# Design review: a minibinder against ribosomal protein bS6

The target was small ribosomal subunit protein bS6 from Buchnera aphidicola subsp. Acyrthosiphon pisum.

Target sequence: MRHYEIIFMVHPDQSDKIPLLIEKYKKIINDNNGIIHRLEDWGRRQLSYSINKLQKAHYILMNIEVFPKTITLLETDFRFNNIILRNMIMSVKKAIVELSPILKLKDDKKEKK

Starting binder sequence: SRRRRIERAARKVMRARGLPSDESARAVRKVMRRMFRTLTPKTLEILFNPLPPEERALLMEERRRQ

Co-folded model of the target and the binder:
Amino acid sequence: MRHYEIIFMVHPDQSDKIPLLIEKYKKIINDNNGIIHRLEDWGRRQLSYSINKLQKAHYILMNIEVFPKTITLLETDFRFNNIILRNMIMSVKKAIVELSPILKLKDDKKEKK
Amino acid sequence: SRRRRIERAARKVMRARGLPSDESARAVRKVMRRMFRTLTPKTLEILFNPLPPEERALLMEERRRQ
């Protein structure tokens, strides 16, 4: 198997579809003997440039360990799923399990109120 | 200086992404080092995209030095 980092951006008006979308991708990965090492829901965030005149997107980050055929299945769904604005699939050399600073904003130790 | 430019660019990214951006310079560097460790270069480019090209290049070069 190989390690990948995936980021995909969902139309901001379709944030309610995110749980089902994540469940679908988890099932694809698990049914094909893959492993999800990290999954982060970054929520709706500003885009740095417009995508289809949108200023925001809902960002999801995944780090997975899968066979190449599983990547083909995911790419096919990203390509034909109209709520996915953009995706990036990147090979990496190892599993990344440490949470990013982006996610820790809400789960970090609280500073003074 | 180069260090001050990196710090300013880092604070812009942190502000744009909803992170506390008014922390000490040491805290800012710690957050950036963590971003460099936990995200791929291409994901970092997405996060850095709000910056002018020269500032993006500065942060990507700093990542390469890590």

Every structure and effect reported here was computed by modeling the interface, not measured.

## The target's P101 loop and E5 strand

Round 1 tested T38->G in the binder's second helix, where the threonine made a backbone hydrogen bond to target R38 and rested against target E98 and S100. Modeling suggested that, upon this mutation, the binder lost much of its affinity, and T38 stayed. The variant could not be placed reliably on the target. Glycine removes the side chain and loosens the backbone, so it may have cost both the packing and the shape of the helix end.

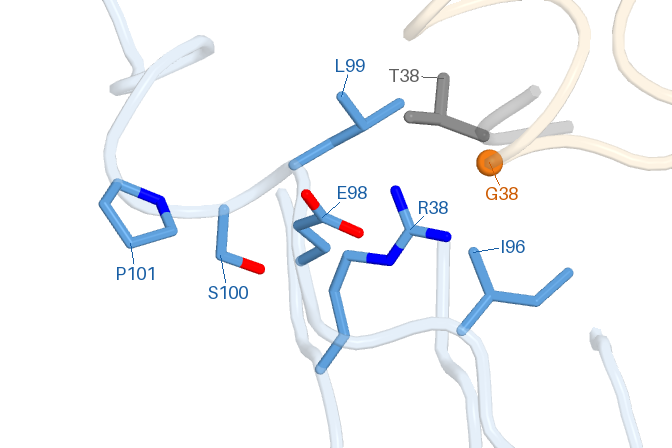
T38->G with target R38, I96, E98, L99, S100 and P101, showing the old side chain in gray, the new residue in orange and the target's residues in blue. Only one of the repeated predictions is pictured each time, with dashes for its possible hydrogen bonds; the text counts only contacts that most of the models share.

Round 2 made T40->H in the binder loop after the second helix. The threonine lay against target E5 and hydrogen bonded to it through both backbone and side chain. Carrying T40->H, the binder was predicted to bind better than the starting design, and the mutation was kept. Histidine retained the backbone bond, gave up the side-chain bond and reached target M90 and V92. Covering these nonpolar residues with a ring was perhaps worth more than the hydroxyl's bond.

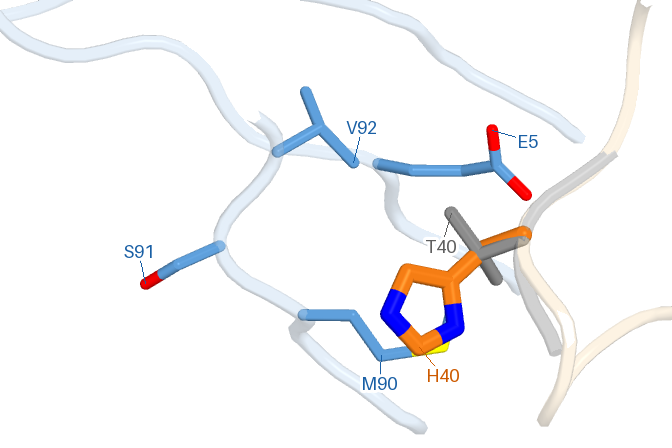
T40->H with target E5, M90, S91 and V92.

Round 3 introduced L19->H in the loop after the binder's first helix, where leucine touched target P101. What this produced in the model was much weaker binding than in the best design so far, so L19 remained. Histidine found no stable partner and the binder shifted: its R17 lost contact with target R45 and I102, while its T43 met target I7. A polar ring was probably a poor substitute for leucine beside the proline.

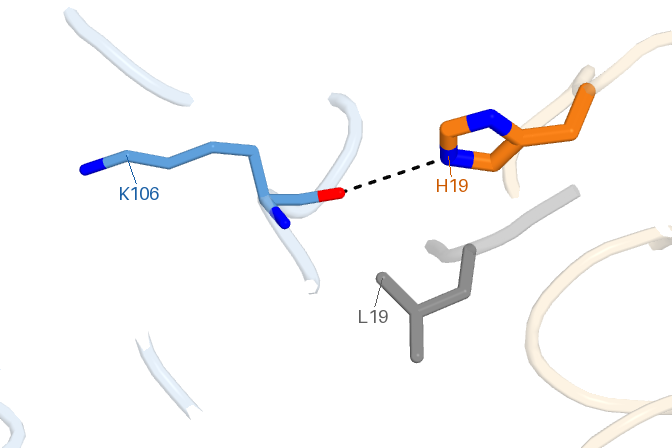
L19->H with target K106, the old binder superimposed on the new pose.

## The sheet face around target W42 and M90

Round 4 tried T43->V in the binder's third helix, where threonine hydrogen bonded to target E5 and leaned on target W42. The prediction flagged a possible affinity gain, and V43 joined H40 in the best design so far. Valine lost the hydrogen bond but contacted target I7 and M90 as well as W42, and binder H40 settled against target E5. Valine is close to threonine in shape, with a methyl in place of the hydroxyl, which likely suited this largely hydrophobic face.

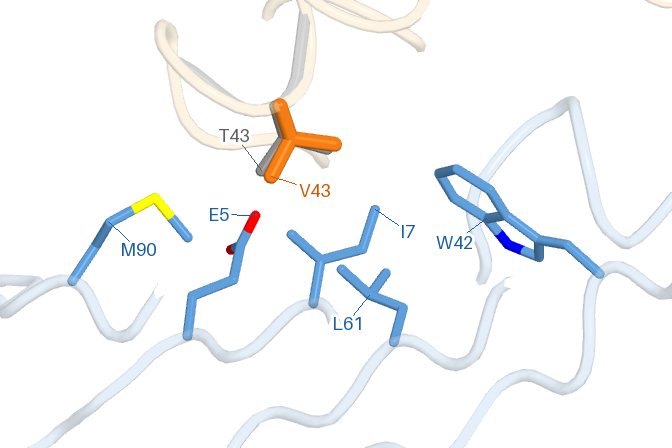
T43->V with target E5, I7, W42, L61 and M90.

Round 5 made H40->S, replacing a binder histidine that touched target E5 and M90 and bonded to E5 through its backbone. The calculations indicated that the mutation disfavored complex formation, and it was dropped. Serine kept those contacts and added a side-chain hydrogen bond to E5. Target M90 gained a contact with binder P41 but lost the one with binder V43. The smaller residue may have loosened the packing there, although the contacts gave only a partial explanation.

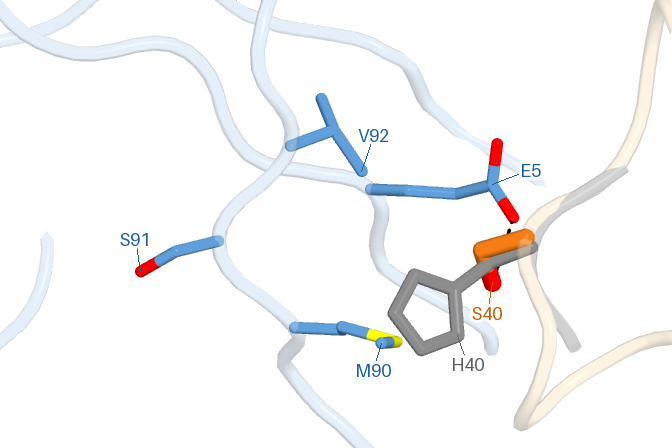
H40->S with target E5, M90, S91 and V92.

Round 6 tested L39->K in the same binder loop, where leucine sat against target W42 and S100. Predicted affinity fell sharply relative to the best design so far, and L39 was retained. No dependable bound arrangement emerged. Lysine would presumably have had to bury its charge in the space leucine filled between the target's sheet and loop.

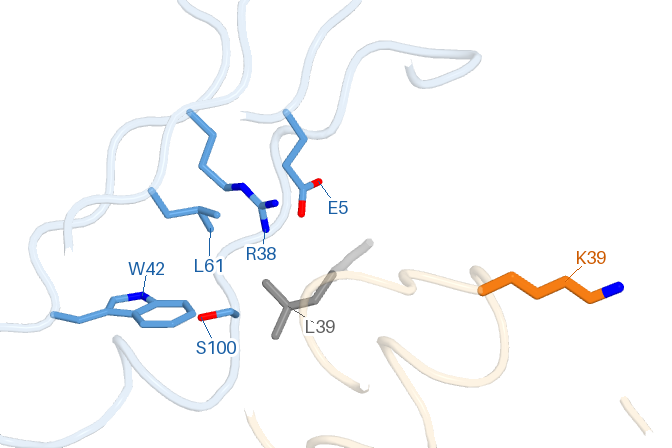
L39->K with target E5, R38, W42, L61 and S100, the variant superimposed on the earlier design's pose.

## Target I102 and the neighboring sheet

Round 7 introduced R17->H in the binder's first helix. Arginine made a backbone hydrogen bond to target R45, bonded to the backbone of target Q46 and touched target I102. Modeling suggested that the binder gained affinity, and H17 was carried forward with H40 and V43. Histidine made neither hydrogen bond and lay against target L47 and I102. A shorter, mostly uncharged side chain may have been easier to accommodate beside these nonpolar residues and the positive R45.

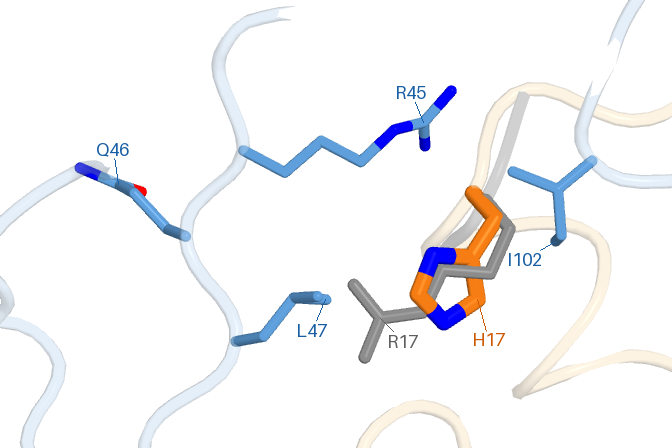
R17->H with target R45, Q46, L47 and I102.

Round 8 tried M35->L in the binder's second helix, where methionine contacted target P101. Carrying this mutation, the binder was expected to bind about as well as the best design so far, which kept M35. Leucine held on to P101 and also reached target I102. The added contact brought no evident benefit, suggesting that either medium-sized hydrophobic residue covered the proline adequately.

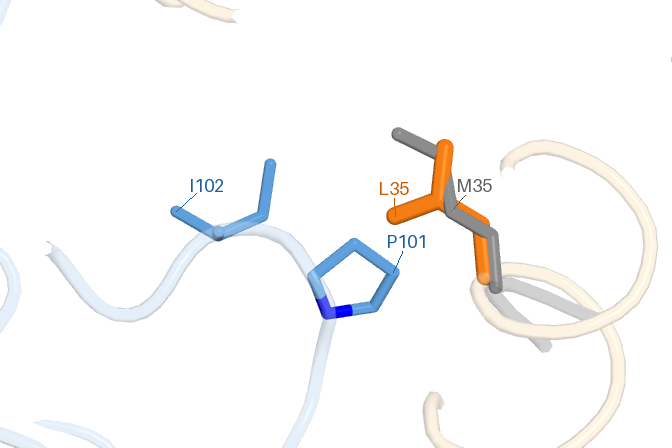
M35->L with target P101 and I102.

Round 9 applied H40->S to the binder that now contained H17. Its H40 still had the backbone bond to target E5 and lay against target E5 and M90. The result was weaker predicted binding, and histidine stayed. Serine bonded to E5 through backbone and side chain but did not pack against either residue. Binder V43 exchanged target M90 for E5, and binder L19 left target P101. As in round 5, the extra hydrogen bond apparently did not make up for altered packing around M90.

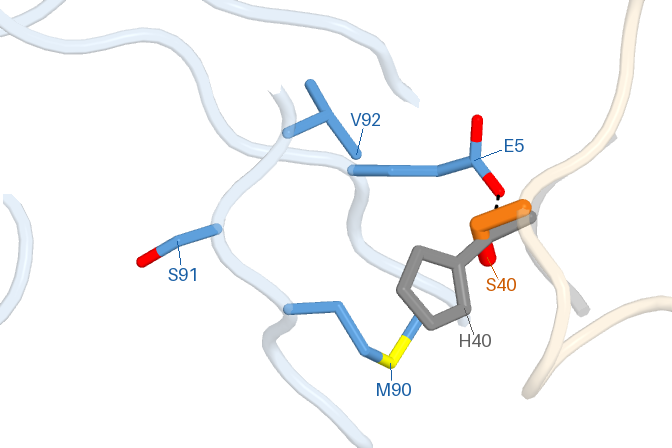
H40->S with target E5, M90, S91 and V92.

Round 10 made V43->R in the binder's third helix, where valine was by then nestled among target I7, W42, L61 and M90. The model flagged a possible large loss of affinity, and the mutation was discarded. It gave no trustworthy placement of the binder. Although target E5 was nearby as a potential partner, arginine was probably too long and too polar for this hydrophobic site.

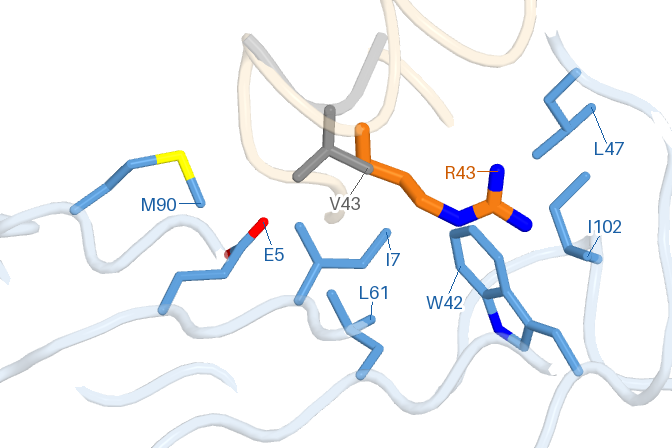
V43->R with target E5, I7, W42, L47, L61, M90 and I102, the variant superimposed on the earlier design's pose.

## The target loops at Y49 and P101

Round 11 tested N49->A in the binder's third helix. Asparagine hydrogen bonded to target Y49 and the backbone of target L47, and lay along target S48 and Y49. The calculations indicated that the mutation was roughly neutral toward complex formation, and N49 was left in place. Alanine only grazed S48. The lost bonds seemingly contributed little, as often happens where water can satisfy the same polar groups.

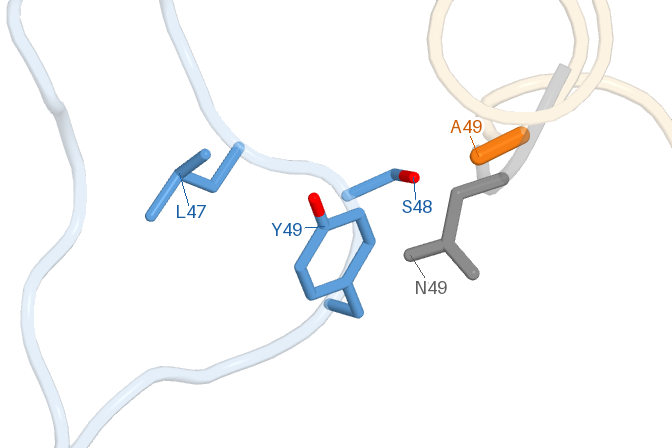
N49->A with target L47, S48 and Y49.

Round 12 introduced L19->V at the binder loop position that touched target P101. Computed affinity was about maintained, and the best design so far was unchanged. Valine made only marginal contact with the proline, while binder M35 picked up target I102. Read alongside round 3, this suggested that an aliphatic side chain mattered more here than close contact with P101.

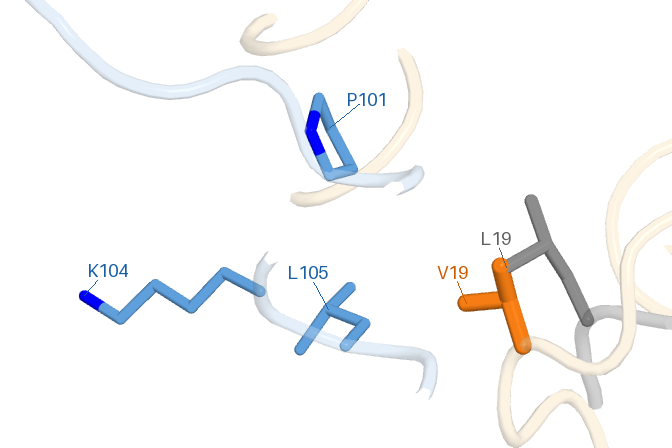
L19->V with target P101, K104 and L105.

Round 13 tried M35->W, replacing the second-helix methionine that rested on target P101. Modeling suggested that the binder lost affinity, and M35 stayed. Tryptophan still touched P101, but binder L19 no longer did. Elsewhere, binder V43 met target E5 and binder I46 met target Y59. Since leucine had been tolerated at position 35, the likely problem was bulk, with the indole crowding the binder residues around the proline.

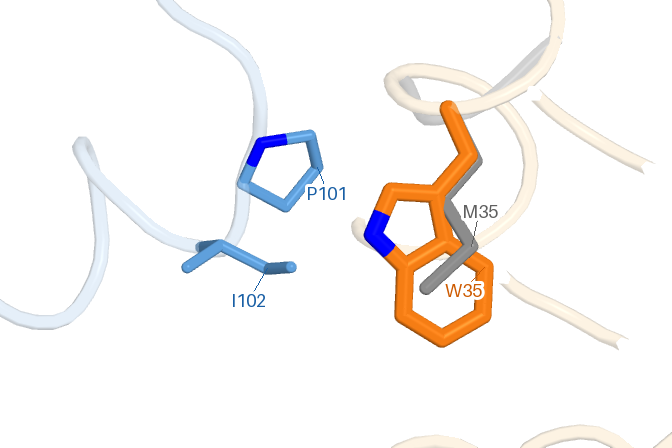
M35->W with target P101 and I102.

## Hydrogen bonds to target R38, R45 and E5

Round 14 made T38->G in the binder carrying H17, H40 and V43. The threonine still formed its backbone bond to target R38 and touched target E98 and S100. With glycine, the binder was predicted to bind far worse than the best design so far, and T38 was retained. As in round 1, no reliable complex emerged. The mutations adopted since then evidently could not replace the packing or backbone restraint that threonine may have supplied.

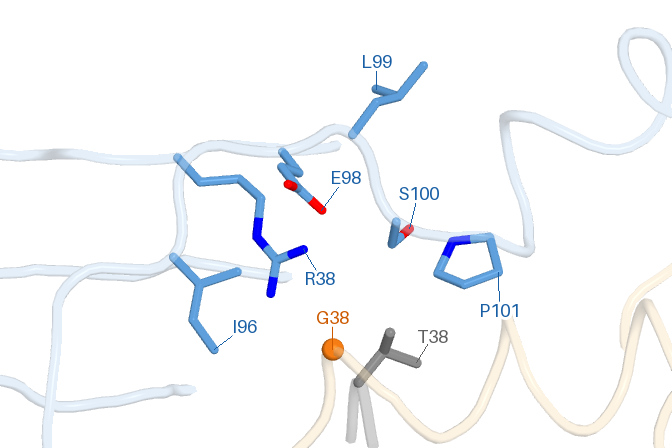
T38->G with target R38, I96, E98, L99, S100 and P101.

Round 15 tested H17->Q in the binder's first helix, where histidine contacted target L47 and I102. What it produced was essentially unaltered predicted binding, and H17 remained. Glutamine kept I102, lost target L47 and hydrogen bonded to target R45 through backbone and side chain. Histidine and glutamine thus fared alike with different contacts, which suggested that shedding arginine's charge or length was what had counted in round 7.

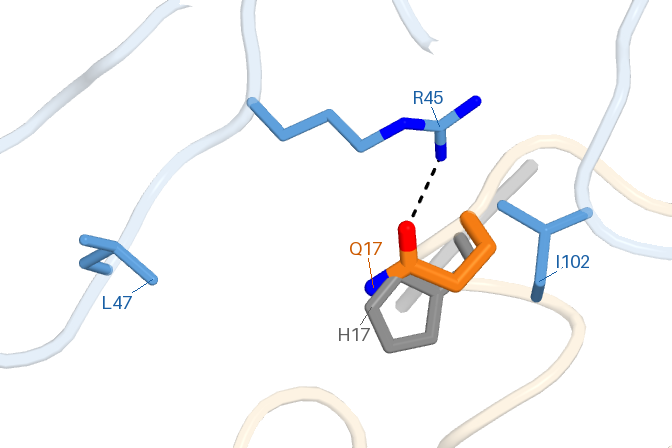
H17->Q with target R45, L47 and I102.

Round 16 made H40->T, restoring the binder's starting residue where histidine had a backbone bond to target E5 and covered target E5 and M90. The prediction flagged a possible affinity loss, and H40 was kept. Threonine regained the side-chain bond to E5 but did not reach M90, and binder V43 lost target L61. Together with the serine variants, this implied that the ring supported packing across the sheet better than a small hydroxyl-bearing residue did.

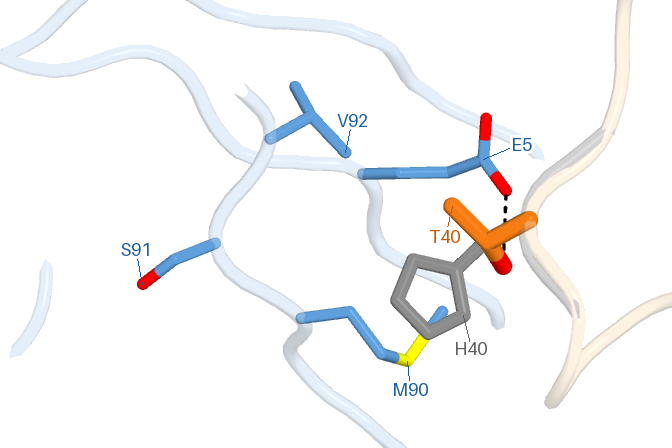
H40->T with target E5, M90, S91 and V92.

## The interface as a whole

The best design overall carried R17->H, T40->H and T43->V, and was predicted to bind far better than the starting design, with a confidently modeled interface.

Final binder sequence: SRRRRIERAARKVMRAHGLPSDESARAVRKVMRRMFRTLHPKVLEILFNPLPPEERALLMEERRRQ

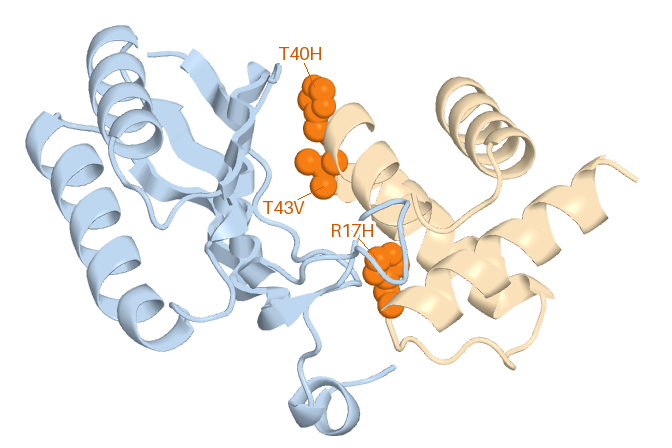
The whole final complex, with the target in pale blue, the binder in pale orange and the side chains that differ from the start as orange spheres.

The predictions favored a binder anchored by positions 38, 39, 40 and 43. Threonine at 38 lay against target E98 and S100, leucine at 39 covered target W42, and histidine at 40 reached target M90 while its backbone bonded to target E5. Position 43 did best with a compact hydrophobic residue, valine, among target I7, W42, L61 and M90. On this face, packing appeared more valuable than side-chain hydrogen bonds to E5.

Around target P101 and I102, the predictions favored histidine or glutamine over arginine at binder position 17, leucine or valine at 19, and methionine or leucine at 35. Binder position 49 tolerated alanine. Binder R34 and R37 formed salt bridges with target E98, but their contribution went untested. The binder substitutions to avoid, by these predictions, were above all glycine at 38, a long positive side chain at 39 or 43 and histidine at 19, followed by tryptophan at 35 and serine or threonine at 40.